The target is a LytTR family DNA-binding domain-containing protein from Gammaproteobacteria.

Target sequence: MVLVDVDDIVWIKASGNTVRLHLADRVHEVRETMSALAARLDPRHFARVHRSAIINVRRVKDIHPWFNGYHVVTMDTGQQLRMSRYQHEAFLKLATLRRED

Starting antibody Fv, with heavy chain (HC) and light chain (LC) each numbered sequentially: VH: QVQLVQSGAEVKKPGASVKVSCKASGYTFTSHRMHWVRQAPGQGLEWMGTIYPYNGNTNYAQKFQGRVSMTRDTSTSTVYMELSSLRYEDTAVYYCAREKHILRFGPTISEIRVIAYWGQGTLVTVSS VL: QSVLTQPASVSGSPGQSITISCTGTSSDVGGYGSLSWYQQHPGKAPKLMIYEFSQRASGVSSRFSGSKSGNTASLTISGLQAEDEADYYCFSYTGSGNRVFGGGTKLTVL

The two are predicted to dock like this:
Amino acid sequence: MVLVDVDDIVWIKASGNTVRLHLADRVHEVRETMSALAARLDPRHFARVHRSAIINVRRVKDIHPWFNGYHVVTMDTGQQLRMSRYQHEAFLKLATLRRED
Amino acid sequence: QVQLVQSGAEVKKPGASVKVSCKASGYTFTSHRMHWVRQAPGQGLEWMGTIYPYNGNTNYAQKFQGRVSMTRDTSTSTVYMELSSLRYEDTAVYYCAREKHILRFGPTISEIRVIAYWGQGTLVTVSS
Amino acid sequence: QSVLTQPASVSGSPGQSITISCTGTSSDVGGYGSLSWYQQHPGKAPKLMIYEFSQRASGVSSRFSGSKSGNTASLTISGLQAEDEADYYCFSYTGSGNRVFGGGTKLTVL
Repeated sequence: MVLVDVDDIVWIKASGNTVRLHLADRVHEVRETMSALAARLDPRHFARVHRSAIINVRRVKDIHPWFNGYHVVTMDTGQQLRMSRYQHEAFLKLATLRRED
Repeated sequence: QVQLVQSGAEVKKPGASVKVSCKASGYTFTSHRMHWVRQAPGQGLEWMGTIYPYNGNTNYAQKFQGRVSMTRDTSTSTVYMELSSLRYEDTAVYYCAREKHILRFGPTISEIRVIAYWGQGTLVTVSS
Repeated sequence: QSVLTQPASVSGSPGQSITISCTGTSSDVGGYGSLSWYQQHPGKAPKLMIYEFSQRASGVSSRFSGSKSGNTASLTISGLQAEDEADYYCFSYTGSGNRVFGGGTKLTVL
């Protein structure tokens, strides 16, 4: 049994038949699907940027345009991830609704 | 790191209203529900209601329906609780308290919501 | 109209174990709900000790444990210490939005 504070999750990656929950200082590996996990996360705070990757939107440091409509997302831990054009549009709608103080 | 700082003590007459503030810091204000809980002198804790700062949706305990109003100001990261038509028995310490959201990975995923972070409390005294 | 029943007071001597009960309905304790325990020292805000019946909050001593049997939740404090003297409340949260505190238990350390 693993207990994870949602605020501590930086990003999530599929790994075979498991999912890896990346925190700033540790990783939790659990036997779940990305779809099951995505259904439990608040879509205003977590965005699926790849079929195998979900990011915590509040942990995004930077987003850079890249080749062919893709974007590169840099997390506050330094991790970089690619976002398709479709996923970038979904992320922008979320970021617009969230508003940073 | 989570801090909830409440407004100062109030003295009110019966029939008046009081508005208590709770300024949040150390987290994303709109991401977590805020609860209000009161405690009359020498008495137990009494849940009053909750507000979700993202959209302002509220859920009030039946006892306070019609007398309580909970609002928020996202620009200042502050929630407010207003209690109207005050009576002597409304004399109490009023607390704001933030909910914590935990995922439990067992045979299935489940969600846990628990009041975890408390403000320092605000004494409201109703006297003539 | 949910009610969580706690004993008004409990006492124990330093080093002993004591248990505080919290009894409700199946919807408040026995069923799908969640239950937590709070410690409150005089003049202070409550502090979360136990959540989800038995999960210890961060930074809480292993002397505190929680359990459930039927419609009764229990908080057990082992190795009782003077600073454990406080009021203790259970709190139930159901999926329907019902939220209620128990009446509270004053723990006296003799």

All structures and binding outcomes described here are computed predictions, with no experimental measurement behind them.

The first mutant, HC Tyr54Arg, was predicted to be neutral. In CDR-H2, the tyrosine had rested against Arg44, a loop residue of the target. Arginine kept that contact but brought two positive charges close together. Arginine side chains can stack despite their like charge, which may explain why the change was tolerated. The starting design remained the template, the best design so far and the basis for the next substitution.

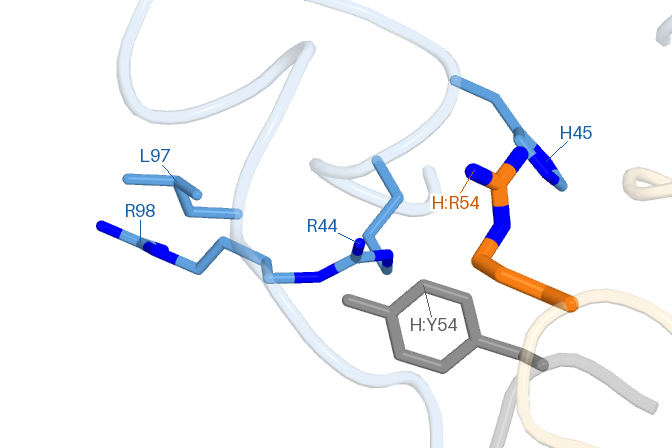
HC Tyr54Arg near target Arg44, His45, Leu97 and Arg98, with the old side chain in gray, the new one in orange and target residues in blue. The close-ups each come from a single predicted structure, whose polar contacts are dashed; the description keeps to bonds found in a majority of the models.

With HC Leu103Glu, the modelled interface deteriorated sharply. This CDR-H3 leucine had made a main-chain hydrogen bond with target Val4 and laid its side chain against target Val6. The mutant could not be placed reliably on the target, so its contacts could not be read. A likely cause was the cost of shedding water from a carboxylate in nonpolar surroundings. Leucine was kept.

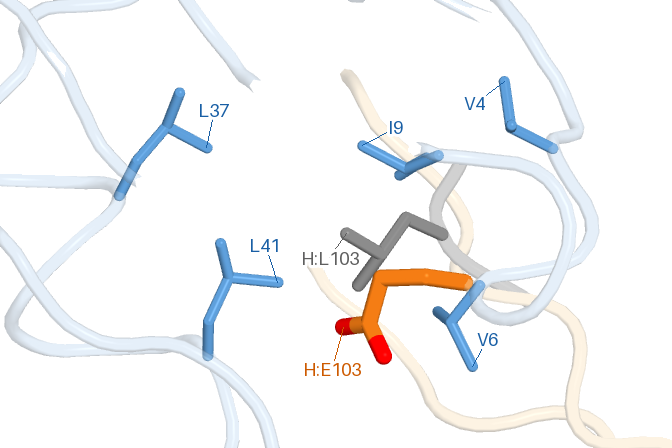
HC Leu103Glu with target Val4, Val6, Ile9, Leu37 and Leu41.

HC Tyr27Ser, in CDR-H1, was predicted to improve binding. The tyrosine had made no consistent contact with the target, and the serine only grazed Arg58 in a target helix. Farther away, HC Glu111 gained a salt bridge with target Arg40. The benefit may therefore have been indirect, with removal of the bulky ring letting the binder settle differently. This mutant became the template.

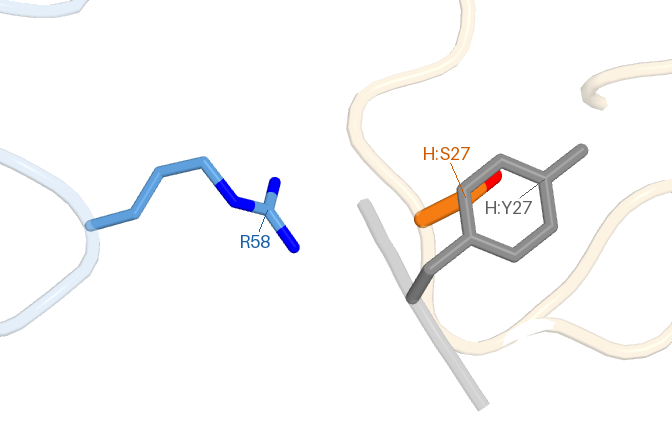
HC Tyr27Ser with target Arg58.

HC Tyr52Glu made the design more likely to bind, by the model. This CDR-H2 tyrosine had hydrogen-bonded to target Arg44 in the starting design, but only brushed it in the template. The glutamate made no lasting contact at all. A negative charge in the neighborhood of an arginine could help at a distance, although the contacts themselves did not explain the gain. The substitution was carried forward alongside HC Ser27.

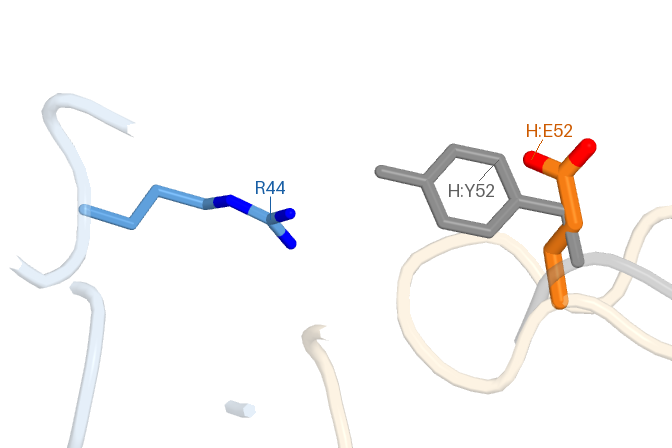
HC Tyr52Glu with target Arg44.

The modelled interaction got weaker with HC Ile102Tyr. In CDR-H3, the isoleucine had leaned on Leu3 in the target's N-terminal strand. Tyrosine lay against target Val4 and Asp5 instead, and the salt bridge from HC Glu111 to target Arg40 disappeared. The larger ring seemed to give up a good aliphatic match and disturb the rest of the loop. The template kept isoleucine.

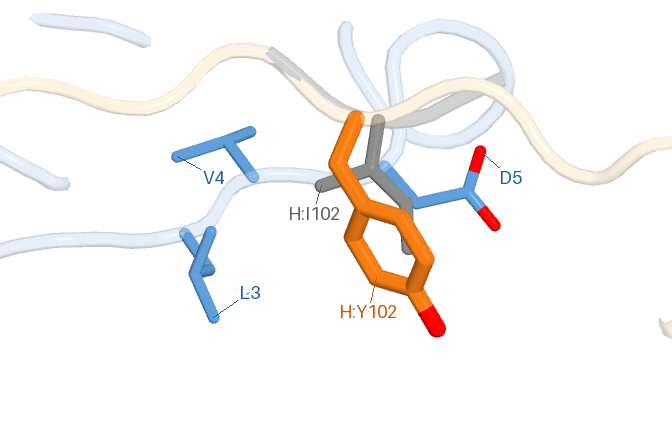
HC Ile102Tyr with target Leu3, Val4 and Asp5.

HC Tyr54Lys left predicted binding about the same and was not adopted. Unlike the tyrosine, lysine made no steady contact with target Arg44 or any other target residue. Together with the arginine mutant, this suggested that the contact at HC position 54 contributed little.

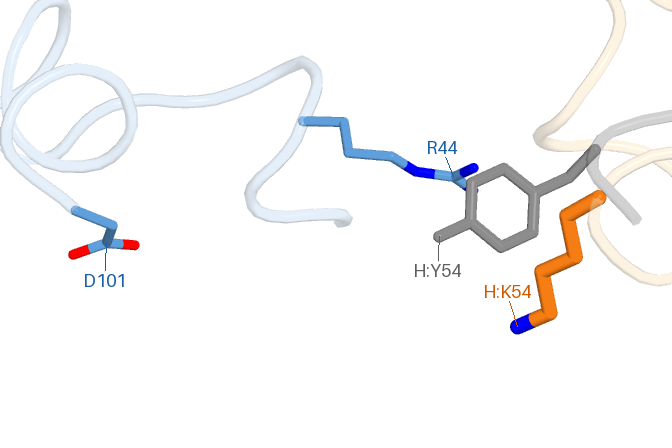
HC Tyr54Lys with target Arg44 and Asp101.

For HC Ile102Val, the prediction was neutral. Valine, also branched and nonpolar but one carbon shorter, preserved the contact with target Leu3, although HC Lys100 no longer nestled against target Asp5. Comparison with the tyrosine mutant suggested that this position suited a compact aliphatic side chain. The template did not change.

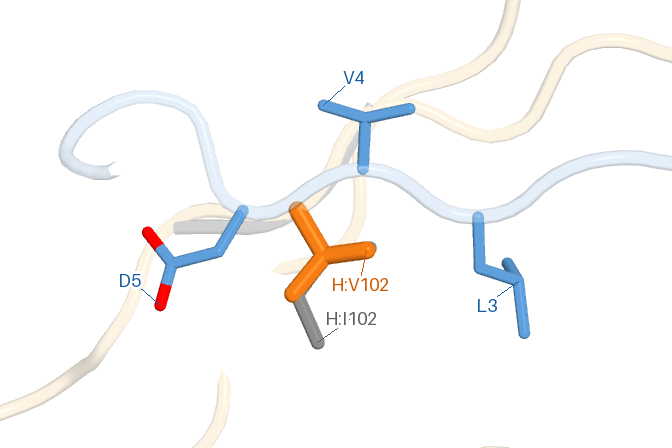
HC Ile102Val with target Leu3, Val4 and Asp5.

HC Thr28Glu neither improved nor impaired predicted binding. The CDR-H1 threonine had hydrogen-bonded to target Asp7 and touched target Arg58. Glutamate lost the bond to Asp7 but stayed against Arg58, contacted and hydrogen-bonded to target His45, and formed a salt bridge with target Arg98. These gains may simply have offset the loss, since exposed salt bridges must compete with water. Threonine was retained.

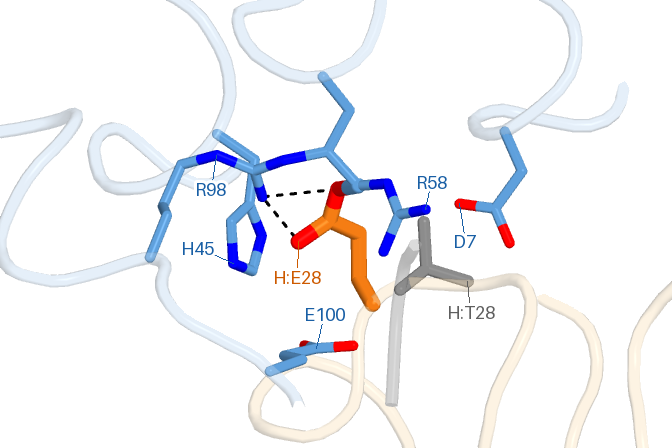
HC Thr28Glu with target Asp7, His45, Arg58, Arg98 and Glu100.

HC Leu103Phe was about as likely to bind as the template, by the model, and was set aside. Phenylalanine kept both the main-chain bond to target Val4 and the contact with target Val6, and it also reached target Ile9, Arg40 and Leu41. The site thus had room for a larger hydrophobic group, but filling it brought no clear benefit. Given the glutamate result, nonpolar character appeared to matter more here than size.

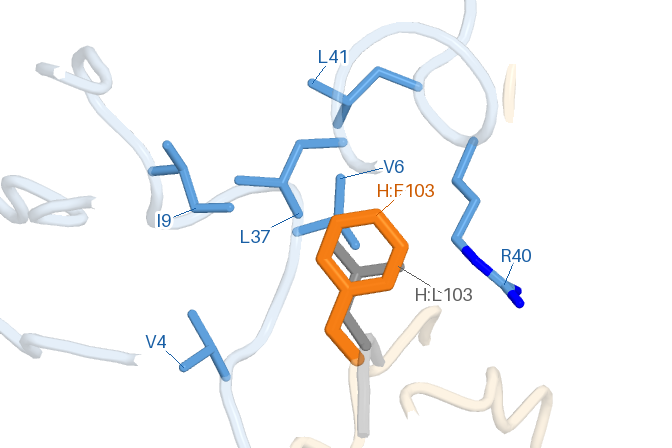
HC Leu103Phe with target Val4, Val6, Ile9, Leu37, Arg40 and Leu41.

HC Phe105Val was predicted to impair binding. The ring of this CDR-H3 residue had sat among target Val2, Val4, Leu21, Val30, Glu32 and Leu37, a largely hydrophobic pocket bordered by strands and a helix. Valine preserved the main-chain hydrogen bond to target Val2, but its side chain reached only target Val30. The loss most likely came from leaving the pocket underfilled. Phenylalanine stayed in the template.

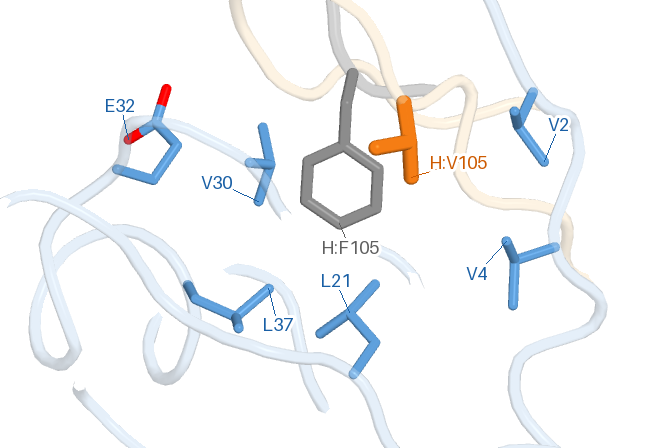
HC Phe105Val with target Val2, Val4, Leu21, Val30, Glu32 and Leu37.

The modelled interface held level with HC Thr28Gln. Glutamine lay against target Asp7, His45 and Arg58, but lacked the hydrogen bond that threonine had made to Asp7. That bond therefore looked dispensable, as both replacements had lost it without an evident penalty. The template was again unchanged.

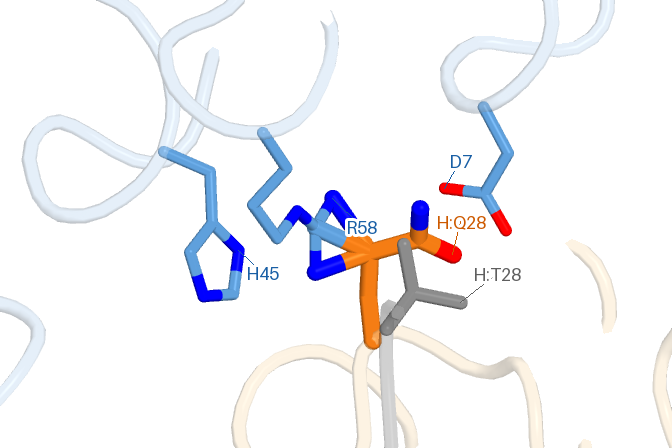
HC Thr28Gln with target Asp7, His45 and Arg58.

HC Ile112Val was predicted to be neutral. This CDR-H3 isoleucine had only skimmed target Leu3, and the shorter valine had no persistent target contact. So marginal a touch was presumably worth little. The substitution was not kept.

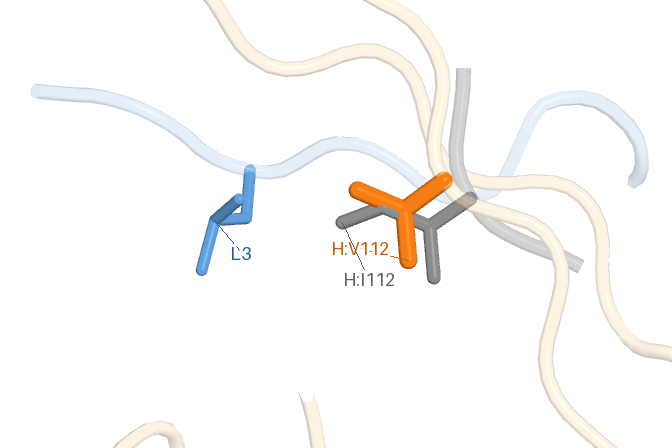
HC Ile112Val with target Leu3.

With HC Glu111Asp, the modelled interaction got stronger. Both acidic side chains at this CDR-H3 position lay against Arg40 in a target helix and formed a salt bridge with it. In the mutant, HC Leu103 also came into contact with that arginine. Being one methylene shorter, aspartate may have held Arg40 closer to the loop while giving up less flexibility on pairing. This mutant became the new template.

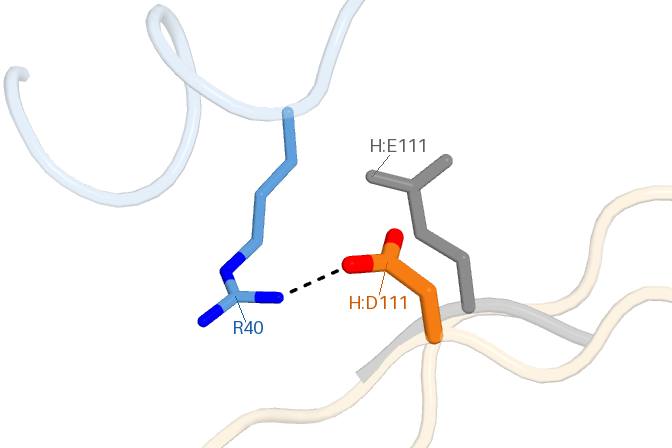
HC Glu111Asp with target Arg40.

HC Thr30Leu had no clear effect on predicted binding. The CDR-H1 threonine had hydrogen-bonded to target Arg44 through both its main chain and its side chain. Leucine lost these bonds and touched Asp101 at the target's C-terminus instead. Either the new contact compensated, or the old bonds had been worth little. Threonine remained in place.

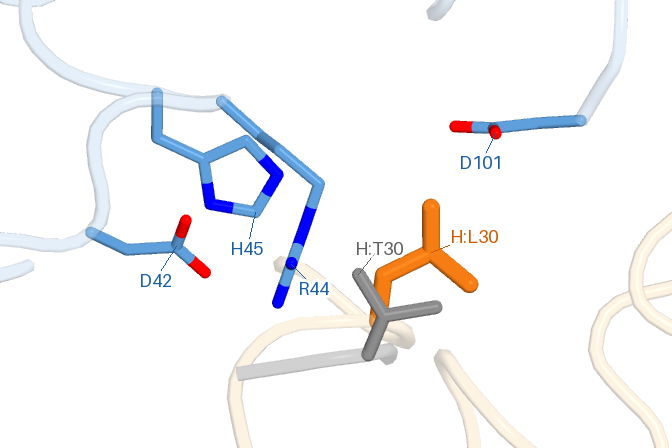
HC Thr30Leu with target Asp42, Arg44, His45 and Asp101.

HC Ile112Tyr was predicted to be deleterious. Like isoleucine, tyrosine made only glancing contact with target Leu3, so the contacts did not account for the decline. Since valine had been tolerated, one possibility was that the bulky ring crowded the binder's own loop. Isoleucine was kept.

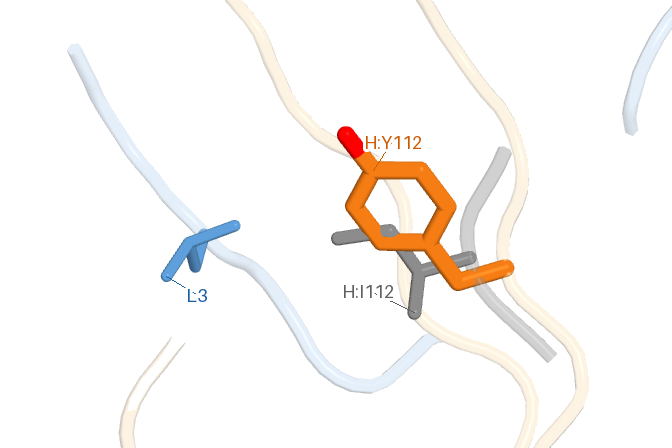
HC Ile112Tyr with target Leu3.

The best design overall carried HC Tyr27Ser/Tyr52Glu/Glu111Asp. It was far more likely to bind than the starting design, by the model, and its interface was predicted with confidence.

Final sequence: VH: QVQLVQSGAEVKKPGASVKVSCKASGSTFTSHRMHWVRQAPGQGLEWMGTIEPYNGNTNYAQKFQGRVSMTRDTSTSTVYMELSSLRYEDTAVYYCAREKHILRFGPTISDIRVIAYWGQGTLVTVSS VL: QSVLTQPASVSGSPGQSITISCTGTSSDVGGYGSLSWYQQHPGKAPKLMIYEFSQRASGVSSRFSGSKSGNTASLTISGLQAEDEADYYCFSYTGSGNRVFGGGTKLTVL

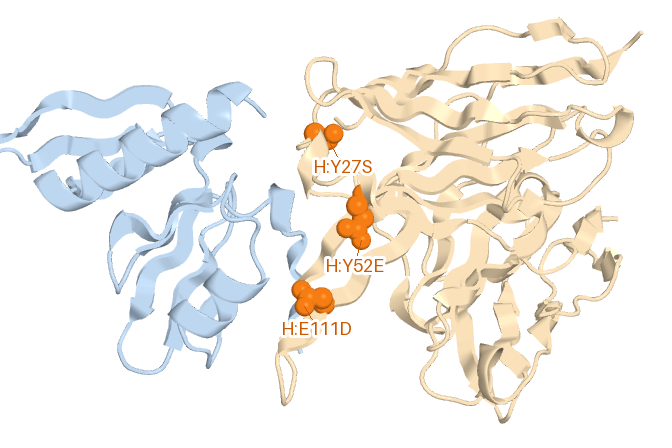
The final complex, with the target in pale blue, the binder in pale orange and the side chains that differ from the start as orange spheres.

Taken together, the predictions favored a CDR-H3 that ran along the target's N-terminal segment, with HC His101, Leu103 and Phe105 making main-chain hydrogen bonds to target Val6, Val4 and Val2. The preferred side chains were a large hydrophobic one such as phenylalanine at HC 105, leucine or phenylalanine at HC 103, and a compact aliphatic one at HC 102 against target Leu3. Opposite target Arg40, the model preferred aspartate to glutamate at HC 111. Other contacts were present in the final model but never tested by substitution: salt bridges from HC Arg98 and Lys100 to target Asp7 and Asp5, and a contact from LC Gln55 to target Leu3.

Around this core, the predictions favored serine at HC 27 and glutamate at HC 52 over the original tyrosines, although neither made a firm target contact. HC positions 28, 30 and 54 tolerated every replacement tried. The changes to avoid, by the model, were shrinking HC Phe105, placing tyrosine at HC 102 or 112, and above all putting a negative charge at HC 103.